Mutations in a nanobody against a DUF59 domain-containing protein

The target is a DUF59 domain-containing protein from Sphingomonadales.

Target sequence: MGGAEAAANPIAGQISAPAKNATVSDELARITKAVAALCPDDAEIGFEYDGKLRINIDLRKLEDLVKVEILLPGMCGGIFSDAQRGMVENRPFLHRLTALVDR

Starting nanobody, numbered sequentially like the target: QVQLVESGGGLVQAGGSLRLSCAASGFTSDDVIYHWYRQAPGKEREWVAAIAVLIGYTHYADSVKGRFTISRDNAKNTVYLQMNSLKPEDTAVYYCNVKVYDENYTAENYWGQGTQVTVSS

Structure prediction before any mutation:
Amino acid sequence: MGGAEAAANPIAGQISAPAKNATVSDELARITKAVAALCPDDAEIGFEYDGKLRINIDLRKLEDLVKVEILLPGMCGGIFSDAQRGMVENRPFLHRLTALVDR
Amino acid sequence: QVQLVESGGGLVQAGGSLRLSCAASGFTSDDVIYHWYRQAPGKEREWVAAIAVLIGYTHYADSVKGRFTISRDNAKNTVYLQMNSLKPEDTAVYYCNVKVYDENYTAENYWGQGTQVTVSS
């Protein structure tokens, strides 16, 4: 049964609306898979939420970051915007590309 | 005071060629990405091509791949779009865009005023 939890029962619903959480989780997994296809195998892809959803794509070579930066606006139906470079705390060998995810 | 000035647009018969230029000034970093976009009347702006200057990487929209070539003249800080085998569907205002990163990783986008390309059948 897909990662939607306890079948969206009332208790599951009160636990962050598990059907919505499972739907969001499935959607993020699809996004991750699509983005990973642009990237070397050692890329690290994650998400952060603080009122807005951002994807973080951490790459070992600047060349790969620049390629992903160019390709990302055309991915997933155009849901990415505001692409920025960032730093990864305590891992200066990684190049971070981050972007807003508009669902 | 970054400035981008497009030129080279005009009227051309289908099957013909044009070369667009984007003359850039007001920055010195090679850590920049140039884009060409185009917008036909009543349509959304469409991405066409990009060149990442620092690494020499180029990429094209599927609709122009094989017909258009983006390149840069390092001596003049000028980006070109060579457009061959033009089709009426290529008719649009073409815009140059440059994305420039500062030392704080903040991207700034600059746009030219556009140059009109009209392809007659």

All structures and outcomes described here are computed predictions, and none has been tested by experiment.

1. The mutation Y57→P, in the nanobody's CDR2, is predicted to be very harmful. In the starting design, Y57 lies against K67 and I70 on a target helix, and with proline the complex cannot be placed reliably. Proline removes the broad aromatic surface and restricts the backbone, either of which could explain the result. The starting sequence remains the working design.

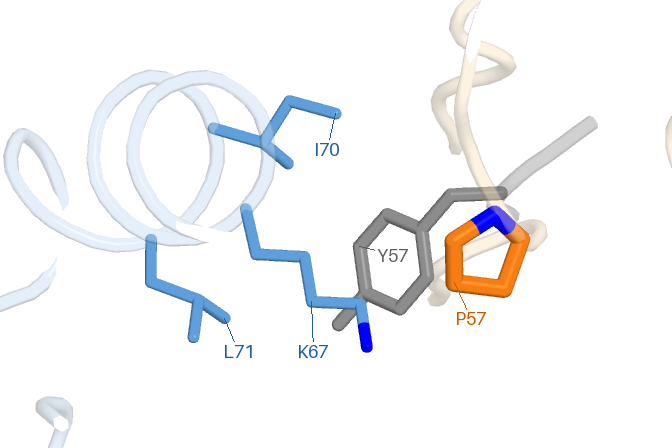
Y57→P overlaid on the earlier design's pose near target K67, I70 and L71, with the old side chain in gray, the new one in orange and target residues in blue. These views use one predicted model apiece and draw its polar contacts as dashes; the text goes by what most predictions agree on, which may be fewer bonds.

2. A50→W, also in CDR2, is far inferior by the score. The methyl group of A50 sits against target I70, whereas the tryptophan design has no dependable binding geometry. A small residue that already reaches the helix probably leaves too little room for an indole ring. A50 is retained.

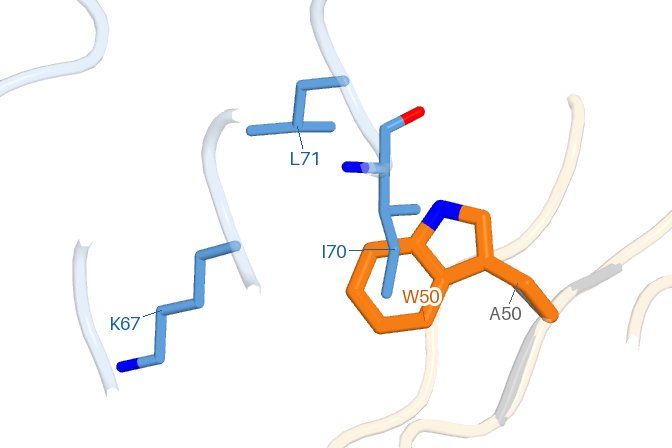
A50→W overlaid on the earlier design's pose, with target K67, I70 and L71.

3. With I55→Y in CDR2, the nanobody is predicted to bind more tightly. Tyrosine touches the same target residues as isoleucine, E63 and V66, so the visible changes lie elsewhere. Nanobody Y57 gains a hydrogen bond to target E63, and framework residue W47 now meets target P73 and G74, while nanobody I33 loses touch with target I70. The ring may seat the nanobody more favorably along the helix. This becomes the working design.

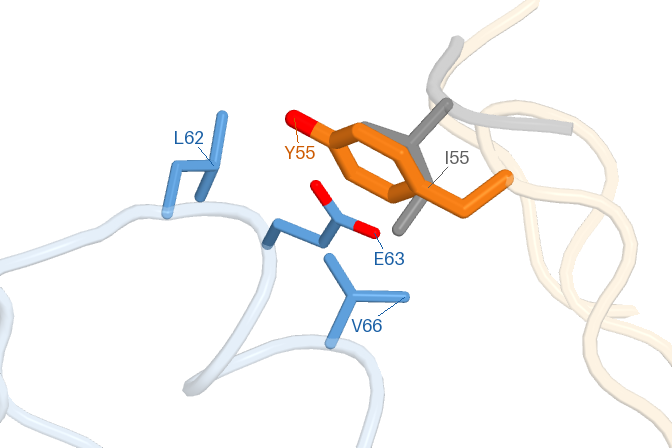
Position 55 as isoleucine and tyrosine, beside target L62, E63 and V66.

4. Y55→R is predicted to be strongly harmful. The tyrosine rests on target E63 and V66, but arginine leaves the nanobody's placement uncertain. Although pairing with E63 might seem attractive, the site is partly nonpolar, and a flexible, charged side chain is probably a poor substitute for a ring over V66. Y55 stays.

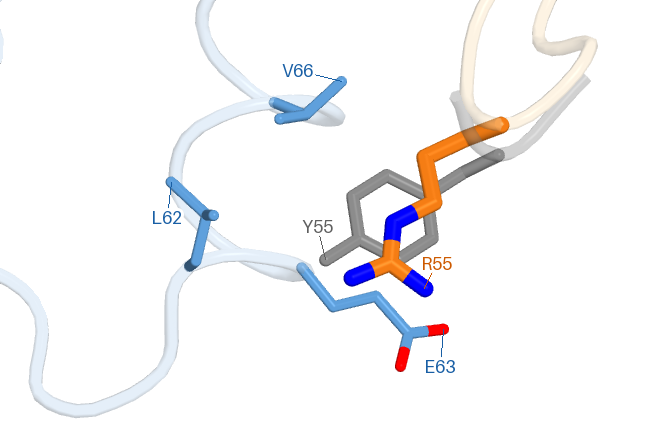
Y55→R shown with target L62, E63 and V66.

5. The design carrying Y55→W is inferior by the score. Tryptophan keeps the contacts with target E63 and V66 and also reaches L62, so the contacts do not explain the decline. The larger ring may fit less comfortably, or the tyrosine hydroxyl may matter. The working design keeps tyrosine.

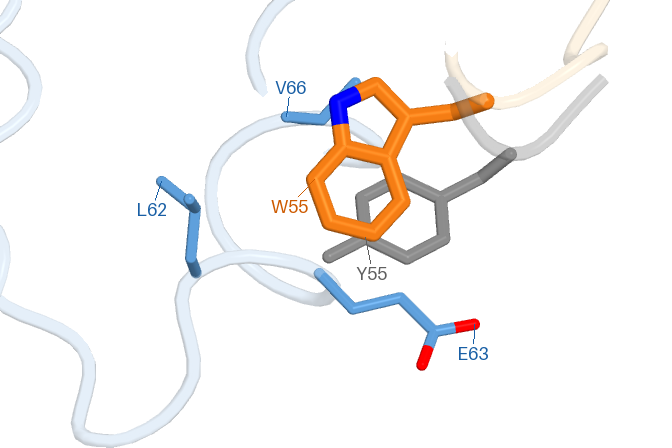
Tyrosine and tryptophan at position 55, next to target L62, E63 and V66.

6. I33→V, in CDR1, is predicted to weaken binding. In the working design I33 leans on target E69, while the shorter valine touches I70 instead. The salt bridge from K99 in CDR3 to target E69 also disappears. The extra carbon of isoleucine may help hold E69 where the lysine can reach it, and I33 is kept.

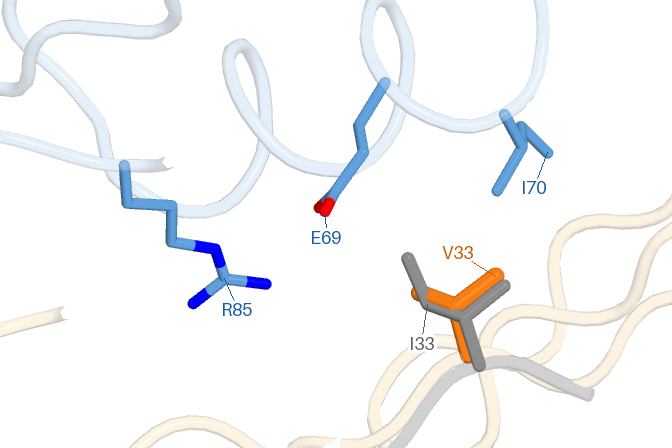
I33→V in a close view with target E69, I70 and R85.

7. Y101→F, in CDR3, is predicted to be harmful. Both rings lie against target E69 and R85, but phenylalanine lacks the hydroxyl that hydrogen-bonds to E69. The salt bridge between nanobody K99 and E69 is again lost. This suggests that Y101 and K99 hold the glutamate together and that ring contact alone is insufficient. The mutation is not adopted.

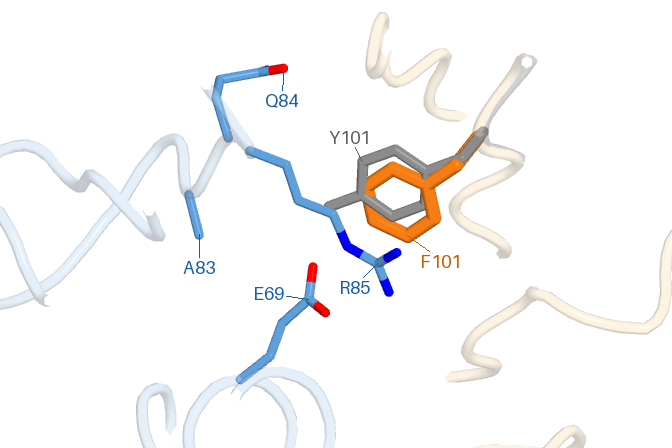
Y101→F among target E69, A83, Q84 and R85.

8. A107→S, in CDR3, is superior by the score. The alanine only grazes Q84 on a target strand, whereas serine forms a hydrogen bond with it. Adding a hydroxyl supplies a polar partner with little extra bulk, which plausibly accounts for the gain. The working design now carries I55→Y/A107→S.

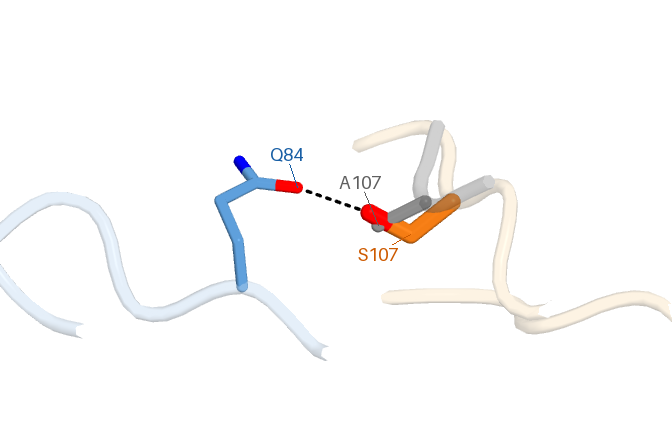
Alanine and serine at position 107, facing target Q84.

9. With Y55→V, the nanobody is predicted to bind much more weakly. In the current working design Y55 touches target L62, E63 and V66, and valine reaches the same residues. However, nanobody Y57 loses both its hydrogen bond and its side-chain packing with E63. That bond was also absent with isoleucine at 55, so small branched residues here appear unable to support it. Y55 is retained.

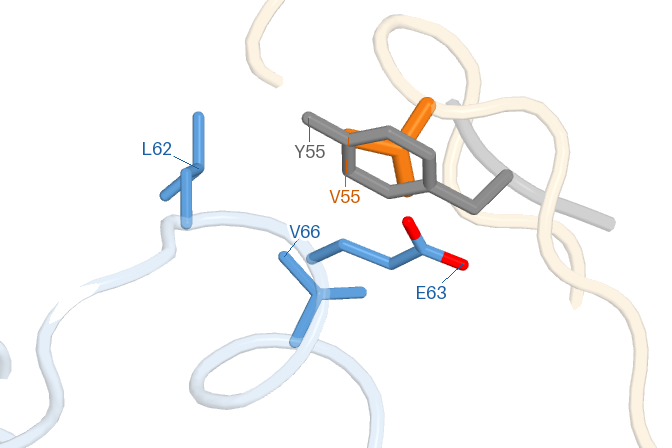
Y55→V alongside target L62, E63 and V66.

10. Y105→T, in CDR3, is predicted to be harmless, leaving the score about level. The tyrosine spreads over target R85, G86 and M87 and hydrogen-bonds to H95, while threonine touches only R85. The ring's wider contacts therefore seem to contribute little on balance. With no clear gain, the working design is unchanged.

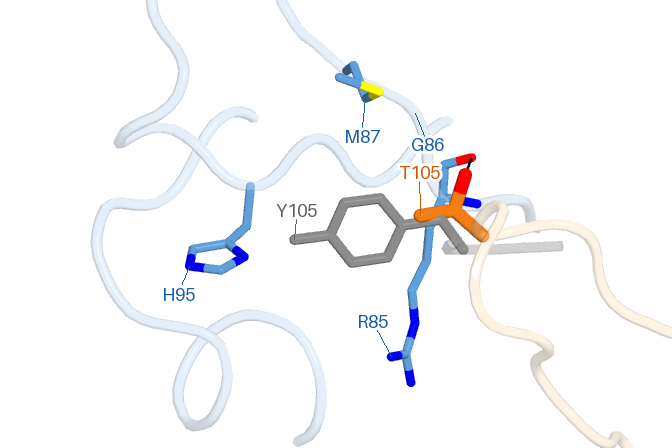
Tyrosine and threonine at position 105, with target R85, G86, M87 and H95.

11. The CDR1 mutation D31→F is far inferior by the score. D31 forms a salt bridge with R85 on the target strand, and the phenylalanine design yields no trustworthy arrangement of the two proteins. Removing the arginine's charged partner and adding a bulky nonpolar ring could both contribute. D31 stays in place.

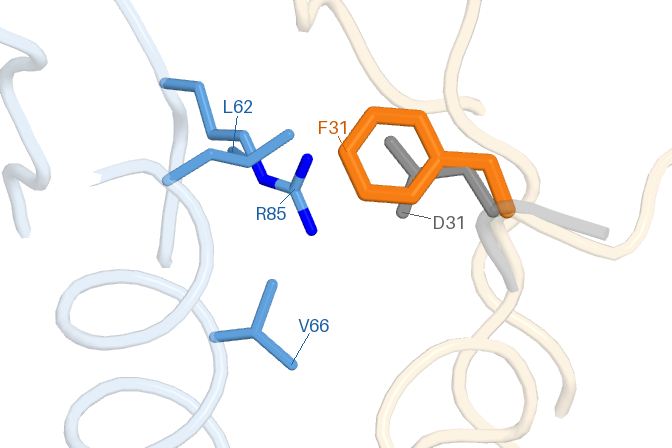
D31→F overlaid on the earlier design's pose, with target L62, V66 and R85.

12. Y105→D is predicted to be very helpful. Aspartate gives up the tyrosine's contacts with target G86, M87 and H95, but stays against R85 and forms a salt bridge with it. Nanobody I33 also regains contact with target I70. Because the similarly small but neutral threonine brought no gain, the negative charge is the likely cause. R85 now pairs with both D31 and D105, and the working design becomes I55→Y/Y105→D/A107→S.

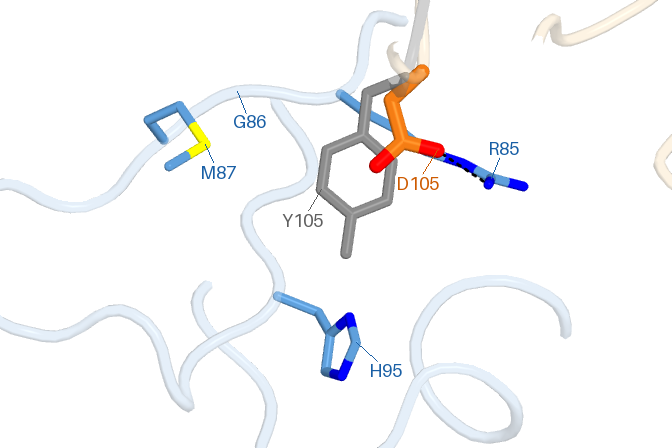
Y105→D shown against target R85, G86, M87 and H95.

13. H35→A, in CDR1, is predicted to be harmless, with essentially no change in the score. The histidine only brushes target P73, and alanine makes no consistent contact with the target. The position appears peripheral to the interface. The working design keeps H35, since the substitution offers no advantage.

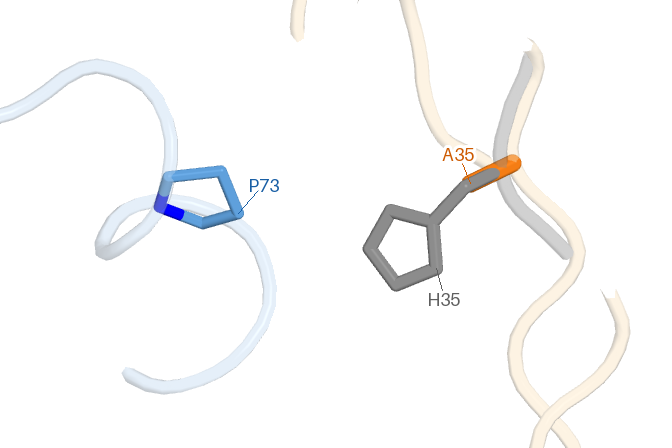
Histidine and alanine at position 35, near target P73.

14. The Y57→Q design is predicted to bind more weakly. Tyrosine hydrogen-bonds to target E63 and lies along E63, K67 and I70, whereas glutamine makes only a hydrogen bond to the E63 backbone. Other contacts shift as well: nanobody W47 moves from target P73 and G74 to I70 and L71, nanobody H59 picks up target K67, and nanobody K99 loses its hydrogen bond to the backbone of target A83. Without the ring, the nanobody apparently settles into a less favorable position. Y57 is kept.

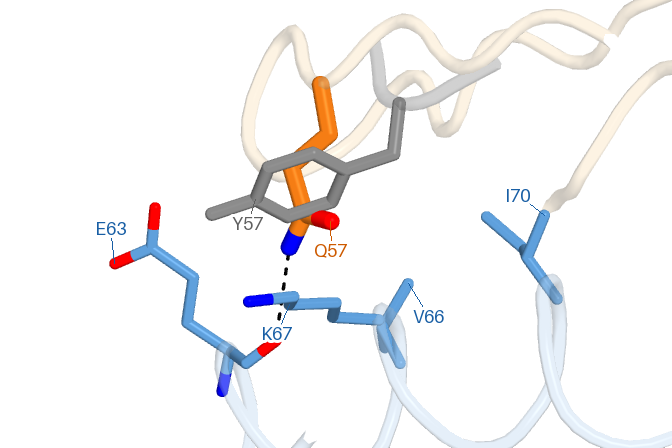
Y57→Q beside target E63, V66, K67 and I70.

15. A52→N, in CDR2, is predicted to be strongly harmful. A52 sits just within reach of target V66 and I70. Asparagine presses against V66, and nanobody Y55 loses its contact with target L62. A larger, polar amide probably crowds this nonpolar patch and displaces the nearby tyrosine. The alanine is retained.

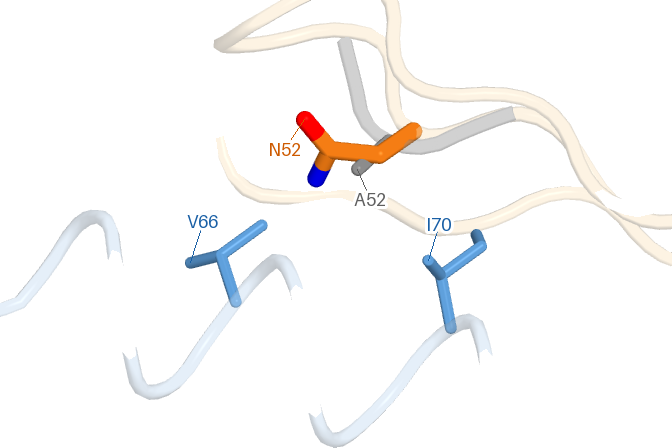
Alanine and asparagine at position 52, with target V66 and I70.

16. Y57→R is far inferior by the score. The tyrosine's hydrogen bond to target E63 and its contacts with E63, K67 and I70 give way to a complex with no well-defined pose. Arginine could in principle pair with E63, but it would bring positive charge close to K67. As with proline and glutamine, loss of the aromatic surface is a likely factor. The working design is unchanged.

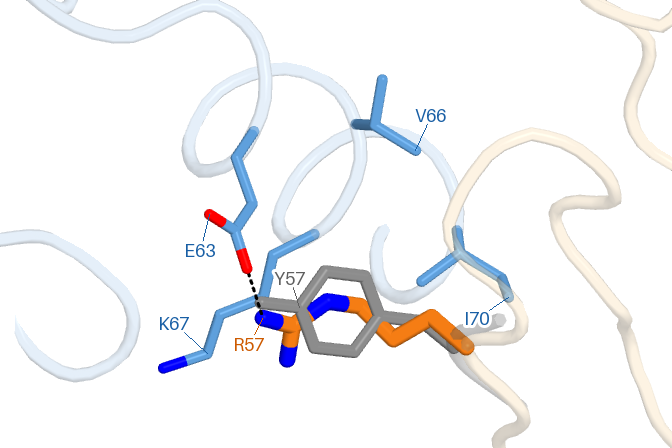
Y57→R in a close view with target E63, V66, K67 and I70.

The best design overall is I55→Y/Y105→D/A107→S. It is far superior to the starting nanobody by the score, and its interface is predicted with confidence.

Final sequence: QVQLVESGGGLVQAGGSLRLSCAASGFTSDDVIYHWYRQAPGKEREWVAAIAVLYGYTHYADSVKGRFTISRDNAKNTVYLQMNSLKPEDTAVYYCNVKVYDENDTSENYWGQGTQVTVSS

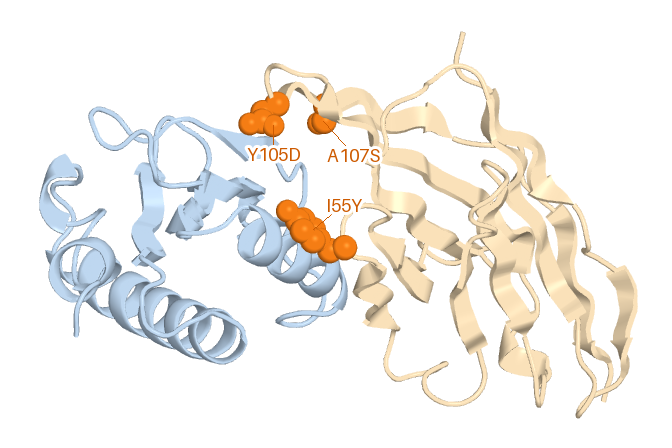
The whole final complex, with the target in pale blue, the nanobody in pale orange and the side chains that differ from the start as orange spheres.

Along the target's helical surface from L62 to G74, the predictions favor aromatic side chains with small residues between them. Tyrosine is the best residue tested at nanobody position 55, over target L62, E63 and V66, and at position 57, where it covers K67 and I70 and hydrogen-bonds to E63. Alanine suits positions 50 and 52, close to target I70 and V66. Nanobody H59 and W47 extend the contact to target I70, L71, P73 and G74, although neither was varied.

The target's charged residues call for complementary partners. E69 is best served in these models by the lysine at nanobody position 99 and the tyrosine hydroxyl at 101, with isoleucine at 33 alongside. Target R85 favors aspartates at 31 and 105, the latter giving the largest predicted gain. Serine is preferred to alanine at 107, near target Q84, though its hydrogen bond is not among the final model's main contacts.

The predictions argue against enlarging A50 or A52, placing arginine at 55 or 57, otherwise replacing the tyrosines at 55, 57 or 101, shortening I33, or exchanging D31 for a nonpolar ring. Histidine at 35 and an aromatic ring at 105 appear dispensable.